Interviewer: The target is a ProQ/FinO domain protein from unclassified Zobellviridae.

Target sequence: MTLKGFRNYKRNIATLLSEFPMLLGTKDNPNVLSVGVLDDIKEHSAIPNYILKDVLNVWCSRIEYHRSMVSKGAFRWIDYSGVKPVLRVGKLPQSRKVWAWSQLGKRALNNPNVVVKYELYKLDNPLEQPRW

Starting nanobody, numbered sequentially along the chain: QVQLQESGGGLEQPGGSLRLSCATSGVISNIVRIGWYRQAPGKQRELVATFEEDGSTYYADFVEGRFTISRDNAKNTVYLQMNGLRPEDTAVYYCHALKDSGNPVSGDNYWGQGTQVTVSS

Here is the predicted structure of the unmutated complex.
């Protein structure tokens, strides 16, 4: 990320955190977002859609976000289909936690000072997904 | 590519029932939301019912317990059972799927062609 790109990111994420605080959480304690969240909020942010996607991708790639995926059991989104927007909370599927745990494991392999209890999740995390 | 094919719409009397079907085909892996929207003439398309990523169901407030979303995984089909139909339920009903595109916060949207539901007084 360039220095200009980093400054643009910092400004844009501050805007998003101001626009959707209950959705996003905080820098050090982020909330987990649904896969569809960009489509849910794109008409409701001052940030242009293409910038919004890039900012969210950076936000969701942080170790803090992956840690939240492992530690929190829920994901959030905003439902604009009714008269008023409604913050909704869904149960985070175990497959998403396992994926995040694998990302943390990759970080630990690249940095031996990072300790991740990776194997315990495989024994305690039955797969949940719709049958399609 | 995901293809969505709706069926089961038609004309019904107030208080009547209809069952809509949405057959899914093509590359159906990684669907994270699937459900029903509707659009009446001159109105915005609005959510009726959906399965979210965790398998939980969500209904718009106007459903008021009258509709039930369900699925048959062996047939790759999603249903909307519509009971207690009212004239205001008259709309084109669309099947919608959101597919995980590899982006953590943005999916690919797929829509069926729609099926007309008409409730005449």
């Amino acid at each position: 990320m360039t220095l200009k790109g980093f400054r643009n990111y910092k400004r844009n994420i501050a805007t998003l955190l101001s626009e959707f605080p209950m959705l996003l959480g905080t820098k050090d304690n982020p909330n987990v977002l649904s896969v569809g969240v960009l489509d849910d909020i794109k008409e409701h942010s001052a940030i242009p859609n293409y910038i919004l996607k890039d900012v969210l991708n950076v936000w969701c790639s942080r170790i803090e976000y992956h840690r939240s995926m492992v530690s929190k059991g829920a994901f959030r989104w905003i439902d604009y289909s009714g008269v008023k927007p409604v913050l909704r909370v869904g149960k985070l599927p175990q497959s998403r936690k396992v994926w995040a745990w694998s990302q943390l494991g990759k970080r630990a392999l690249n940095n031996p000072n990072v300790v991740v209890k990776y194997e315990l999740y495989k024994l305690d995390n039955p797969l949940e997904q719709p049958r399609w | 590519q995901v293809q969505l094919q709706e069926s089961g719409g038609g004309l019904e009397q107030p208080g009547g029932s209809l069952r809509l079907s949405c057959a899914t085909s093509g590359v159906i892996s990684n669907i994270v939301r699937i459900g029903w929207y509707r659009q009446a003439p001159g109105k915005q398309r609005e959510l009726v019912a959906t399965f979210e990523e965790d398998g939980s169901t969500y209904y718009a407030d106007f459903v008021e317990g009258r509709f039930t979303i369900s699925r048959d995984n062996a047939k790759n089909t999603v249903y909307l059972q519509m009971n207690g139909l009212r004239p205001e339920d008259t709309a084109v009903y669309y099947c919608h799927a959101l597919k995980d595109s590899g982006n953590p916060v943005s999916g690919d949207n797929y829509w069926g062609q729609g099926t007309q539901v008409t409730v005449s007084s």

Designer: Every structure and binding effect here is a computer prediction, not a measurement.

Interviewer: The first round pairs I31V in the binder's CDR1 with Y59F in CDR2. What happens?

Designer: Predicted binding is about the same. The starting design has no reliable placement on the target. After these conservative mutations, V31 makes no lasting contact and F59 only grazes the target's S81, so we keep the start as the working design.

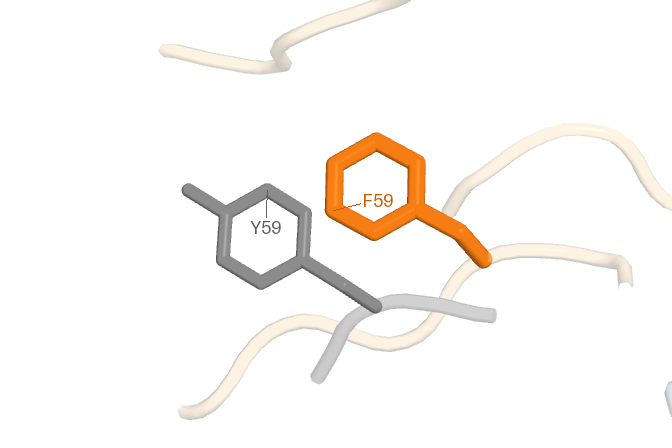
Y59F, with no target residue near enough to draw; close-ups show the old side chain in gray, the new in orange and target residues in blue. In every panel, a dashed line is a polar contact in that particular model; a bond that most other predictions lack is treated as absent in the text.

Interviewer: What about I28V in CDR1 with N103W in CDR3?

Designer: Again, predicted binding hardly changes. V28 finds no steady partner, and W103, despite its large ring, only brushes the target's N57. Neither is kept.

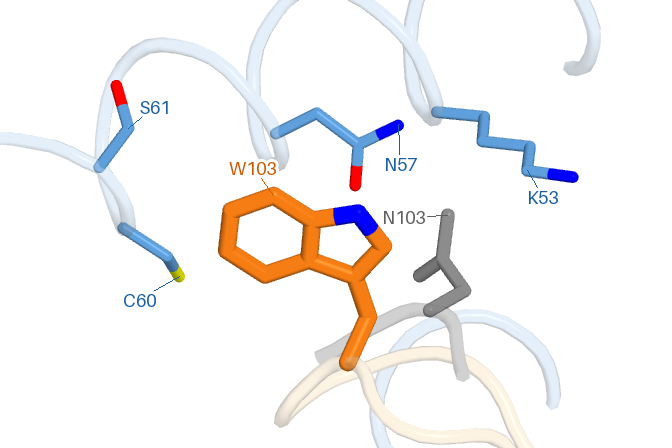
N103W with target residues K53, N57, C60 and S61.

Interviewer: And R33N in CDR1 with S106N in CDR3?

Designer: That variant underperforms in silico and is dropped. It gives up a long, positively charged side chain and enlarges a small polar one, but neither version docks convincingly, so contacts cannot explain the decline.

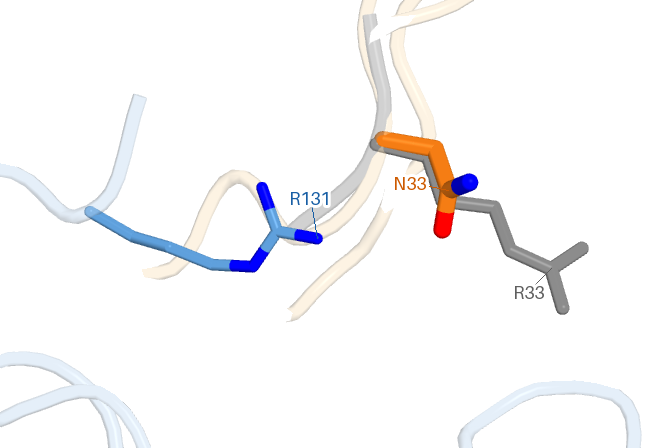
R33N near target R131, with the old binder laid onto the new pose.

Interviewer: How do E53W and Y59H, both in CDR2, fare?

Designer: They leave predicted binding roughly level. W53 lies against the target's S34, V35, F75, L92, P93 and R96, while H59 holds nothing steadily. That broad, partly hydrophobic contact brings the pair no net gain, so the start stays.

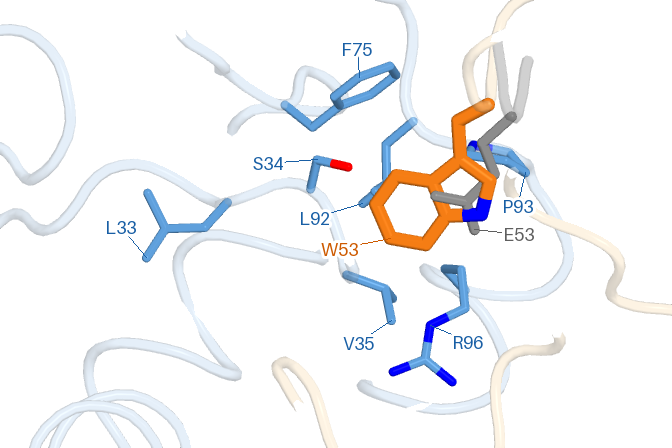
E53W among target residues including V35, F75, P93 and R96.

Interviewer: Next come S56N in CDR2 and N103S in CDR3.

Designer: This variant is predicted to bind much more tightly and becomes the working design. It now has a defined pose, where S103 hydrogen-bonds to N57 on a target helix and N56 has no steady contact. A short hydroxyl side chain may suit that polar spot better than asparagine or tryptophan, but the mutations arrive together and neither can take sole credit.

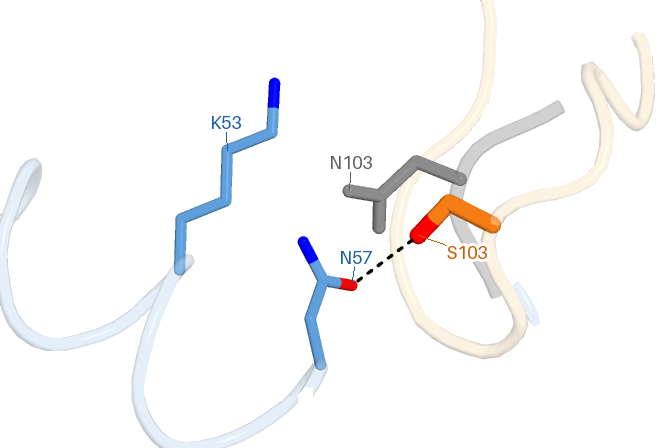
N103S with target K53 and N57.

Interviewer: From there, what do I28E in CDR1 and G107L in CDR3 do?

Designer: They are predicted to weaken binding sharply, so both are discarded. I28 only skims the target's W132, and G107 its V35, yet the variant loses its defined pose. Leucine may crowd a close approach or restrict the loop, though the new charge at 28 could also matter.

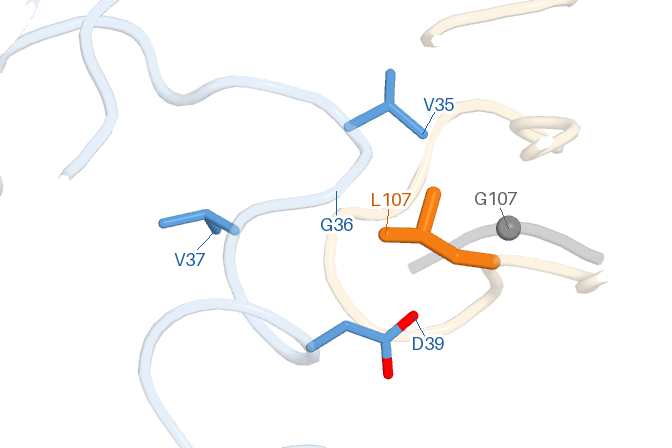
G107L laid onto the earlier pose, beside target V35, G36, V37 and D39.

Interviewer: And D54I in CDR2 with S106L in CDR3?

Designer: The pair is predicted to bind far worse. In the working design, D54 rests on the target's F75, G90 and K91 and hydrogen-bonds to the K91 backbone. S106 pairs its backbone with target V35 and lies against L38. The variant has no dependable pose, perhaps because isoleucine cannot accept aspartate's hydrogen bond, or because leucine needs more room than serine.

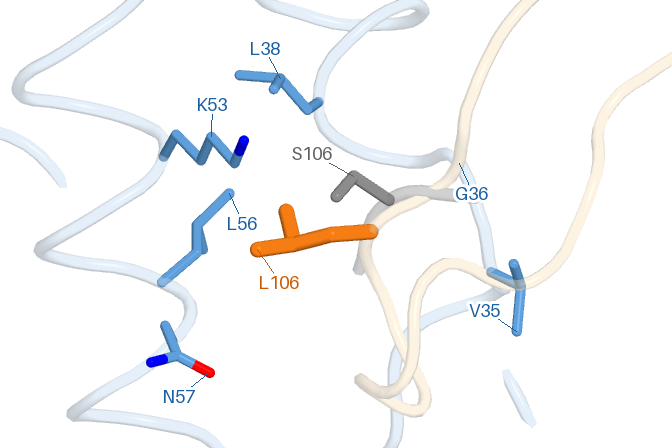
S106L with target residues including V35, L38 and K53.

Interviewer: What follows from V32K in CDR1 and Y58N in CDR2?

Designer: The variant strongly outperforms in silico, and both mutations carry forward. K32 gives up valine's packing on target V35. Y58 leaned on the target's W77 and R88; the smaller N58 stays against R88 and hydrogen-bonds to the V89 backbone, a plausible fit for an amide beside a strand.

The pose also shifts. Binder R33 now packs against W77, and framework L47 against W77 and D79. Lost are R33's salt bridge to target D40, L47's packing on S81 and D54's on F75. The gain may belong to the whole rearrangement.

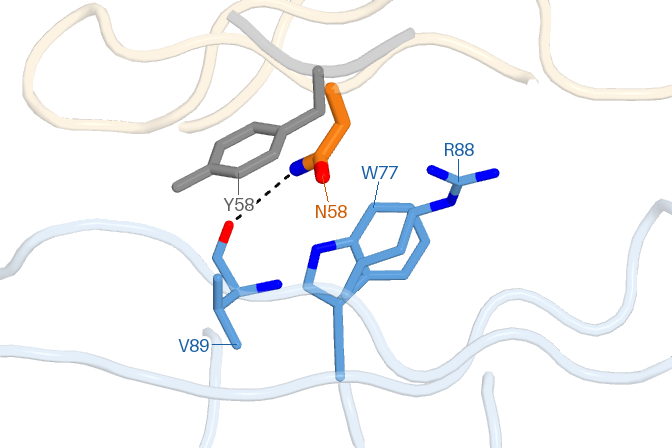
Y58N with target W77, R88 and V89, the old binder laid onto the new pose.

Interviewer: How about L98V and S106R, both in CDR3?

Designer: Together they are predicted to bind much more weakly, and we leave them behind. L98 sits against the target's V35 and G36, while S106 lightly touches those residues, L38 and K53. No reliable pose survives. Valine may fall short of leucine's reach, and arginine brings bulk and positive charge near a target lysine.

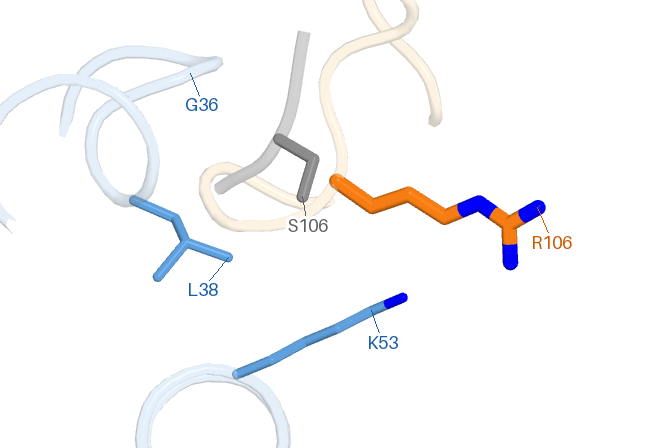
S106R with target G36, L38 and K53.

Interviewer: What if CDR1 takes S29F and K32V?

Designer: That combination underperforms badly in silico and is set aside. V32 regains its packing on target V35, and F29, like the serine, has no steady partner. In CDR2, D54 gains a hydrogen bond to the target's K91 backbone but leaves P93, while E52 and N56 stop packing against G90. That loosening may contribute, though the mutated residues' own contacts don't explain the drop.

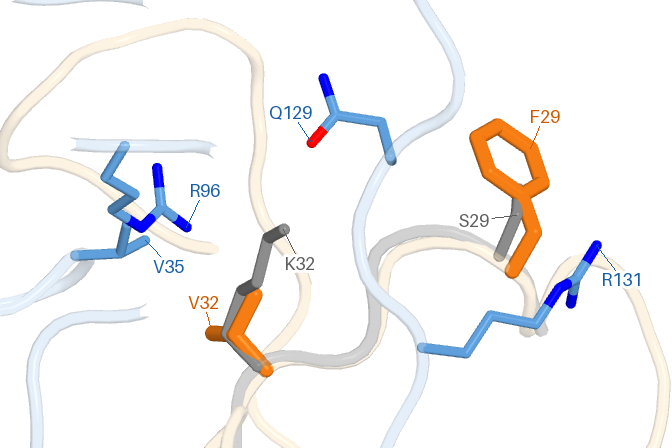
K32V and S29F with target V35, R96, Q129 and R131.

Interviewer: Then L98S and V105N in CDR3?

Designer: They are predicted to weaken binding greatly, so the working design stands. V105 forms backbone hydrogen bonds with the target's G36, V37 and L38 and nestles against V37, L38 and L56. L98 covers V35 and G36. Both replacements put polar groups against largely hydrophobic surface, which may be why the pose becomes uncertain.

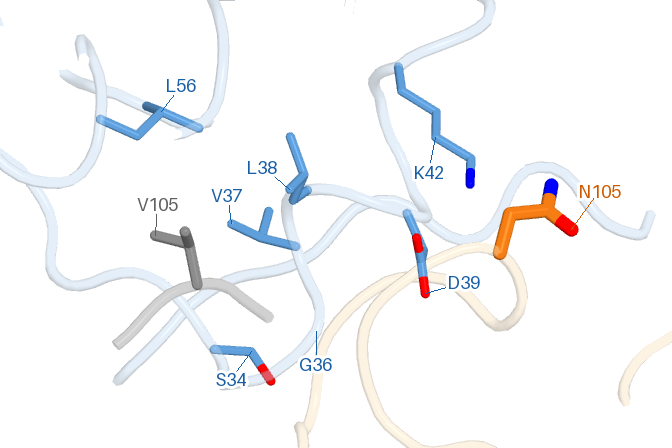
V105N laid onto the earlier pose, near target residues including V37, L38 and L56.

Interviewer: The next round combines I28T and K32V in CDR1 with T50V in CDR2.

Designer: This one is predicted to bind better, and it becomes the working design. V32 packs against target V35 again. Position 28 remains without a steady contact, and V50 loses threonine's faint touch on target W77. Elsewhere, binder D100 gains packing on V35, while E52 loses its packing on W77, E53 on F75 and L98 on G36.

K32V has now appeared in both a loss and a gain, so its companions matter. That casts suspicion on S29F earlier, without showing which mutation helps here.

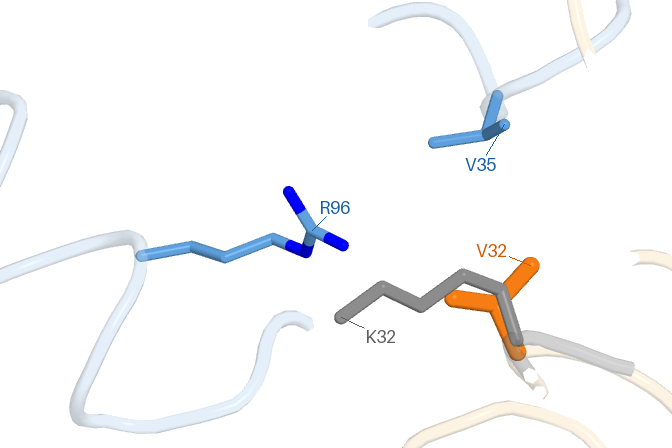
K32V with target V35 and R96.

Interviewer: What about Y59T in CDR2, with L98I and P104L in CDR3?

Designer: The trio is predicted to bind far more weakly and is not kept. L104 extends proline's contact with target C60 to Y65, M69 and W99, binder V105 gains a backbone bond to G36, and I98 brushes V35 and G36. But T59 only grazes target R88, where Y59's backbone made a hydrogen bond. Binder E52 also leaves G90, and the D54 salt bridge and N56 hydrogen bond to K91 disappear. Extra CDR3 packing apparently cannot repay the CDR2 losses.

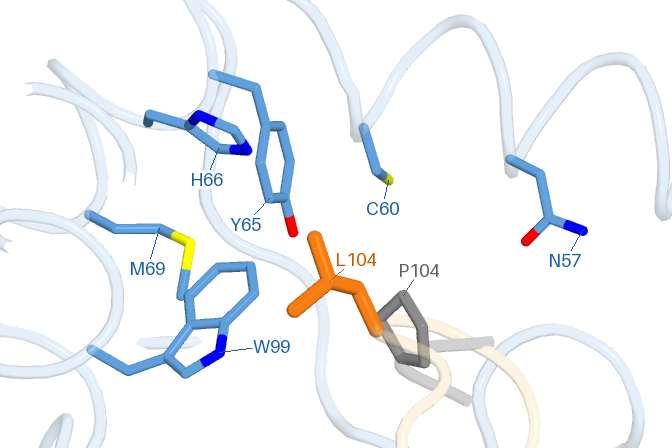
P104L with target residues including C60, Y65, M69 and W99.

Interviewer: And R33I in CDR1 with D54H in CDR2?

Designer: These are predicted to weaken binding severely and are dropped. R33 hydrogen-bonds to the target's S34 and lies against W77; D54 packs against K91 and P93 and forms a salt bridge with K91. Isoleucine cannot supply that hydrogen bond, and histidine lacks the negative charge. Either could explain why the variant has no settled pose.

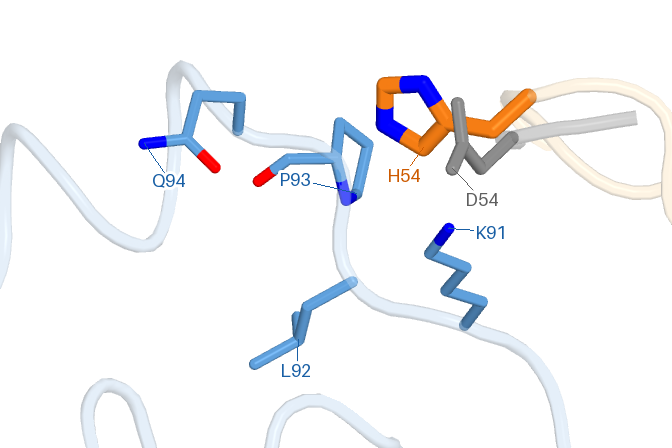
D54H laid onto the earlier pose, beside target K91, L92, P93 and Q94.

Interviewer: What do V105P, G107A and N109H do in CDR3?

Designer: The variant is predicted to bind worse, so we keep the working design. P105 still packs against the target's V37 and L56, but its backbone bonds to G36 instead of V37 and L38. Proline has no backbone NH to donate, which may matter here. A107 packs against target V35, a firmer touch than glycine's, and H109 preserves asparagine's hydrogen bond to D39. However, binder P104 loses C60, and N56 loses its bond to K91.

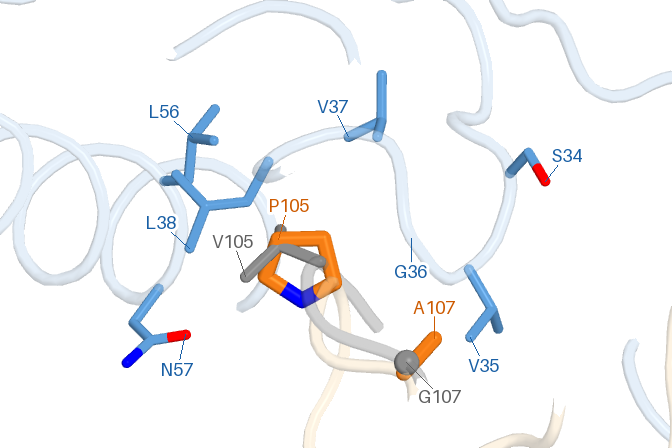
V105P and G107A with target residues including V35, G36, V37 and L56.

Interviewer: How does a mutation in each loop fare, with R33Y, Y59F and L98S?

Designer: That set underperforms heavily in silico and is discarded. With no trustworthy pose, we can no longer count on R33's contacts with target S34 and W77, Y59's backbone bond to R88, or L98's light touch on V35. Tyrosine may be a poor substitute for flexible, charged arginine, but the causes cannot be separated.

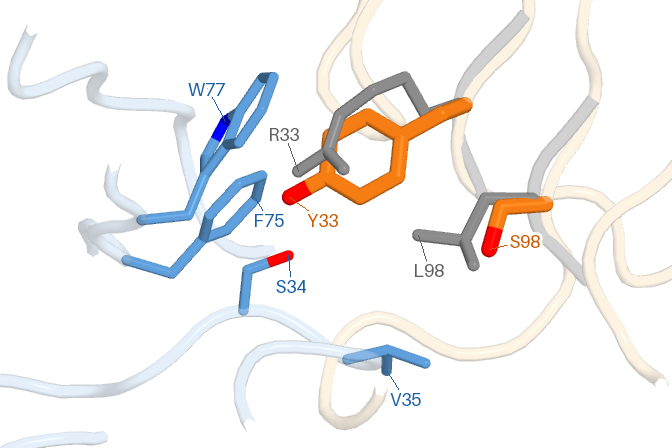
R33Y and L98S laid onto the earlier pose, with target S34, V35, F75 and W77.

Interviewer: And Y59R in CDR2, with V105T and G107S in CDR3?

Designer: They are predicted to bind much worse, and none is kept. T105 hydrogen-bonds to target N57 and packs against it and L56, but loses valine's backbone bonds to V37 and L38. S107 gains a hydrogen bond to target D39, while R59 loses the bond to R88, possibly through charge repulsion. Binder D54 also loses its K91 salt bridge and P93 packing, and E52 leaves G90. The new polar contacts seem a poor trade.

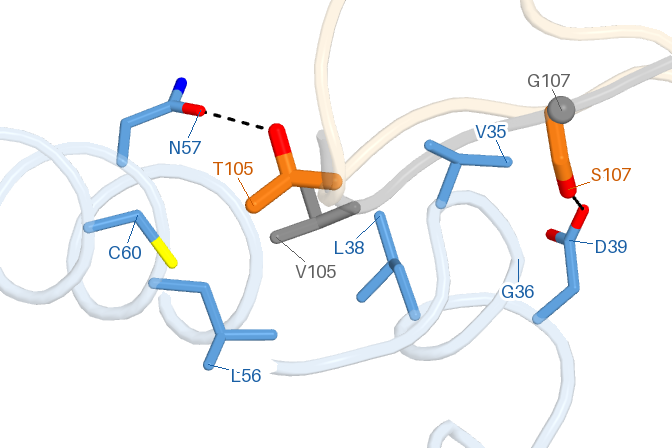
V105T and G107S with target residues including L38, D39, L56 and N57.

Interviewer: What about R33S in CDR1 with S106N in CDR3?

Designer: This pair is predicted to bind far more weakly, so the working design is unchanged. No clear pose remains. Serine probably lacks arginine's reach to the target's S34 and W77. Asparagine may crowd the spot where S106 skims target V35, G36, L38 and K53.

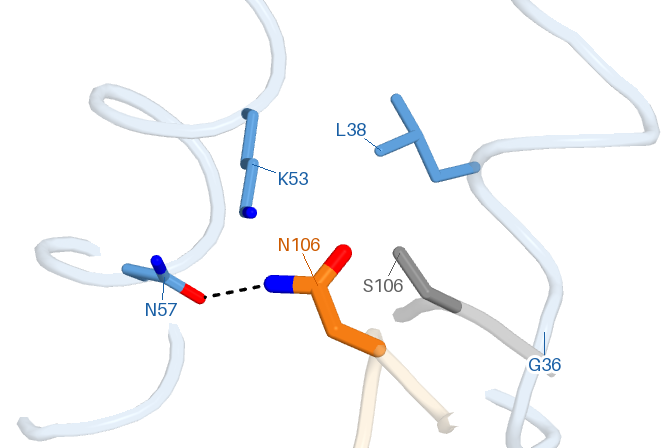
S106N with target G36, L38, K53 and N57.

Interviewer: Which design is best overall?

Designer: The one carrying I28T, T50V, S56N, Y58N and N103S, with V32 restored. It is predicted to bind far better than the start, with a confidently modelled interface.

Final sequence: QVQLQESGGGLEQPGGSLRLSCATSGVTSNIVRIGWYRQAPGKQRELVAVFEEDGNTNYADFVEGRFTISRDNAKNTVYLQMNGLRPEDTAVYYCHALKDSGSPVSGDNYWGQGTQVTVSS

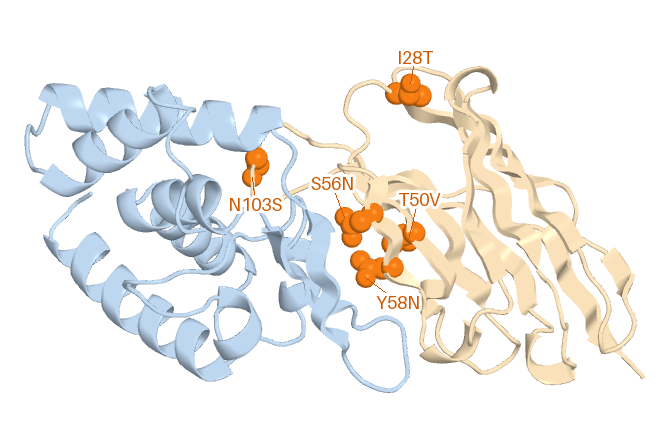
The final complex, with the target pale blue, the binder pale orange and side chains that differ from the start as orange spheres.

Interviewer: So what does this target want from a binder?

Designer: The predictions favor a polar CDR2 along the target's R88 to K91 strand. Binder N56 and N58 offer amides to its backbone, and Y59's backbone bonds to R88. Acidic D54 and E53 pair with target K91 and R96, and E52 hydrogen-bonds to W77. Binder R33 reaches S34 and W77, while framework L47 and Y37 cover the stretch from W77 to S81.

In CDR3, they favor a compact hydrophobic V105 against target V37 and L56, with its backbone free to bond to V37 and L38. Binder P104 rests on C60, N109 hydrogen-bonds to D39, and D100 pairs with R96 while joining V32 against V35.

They disfavor replacing the binder's R33, D54, L98 or V105, or enlarging S106 and G107, although those mutations always come with others. Above all, they argue against extra packing or hydrogen bonds that come at the cost of CDR2's hold on the strand.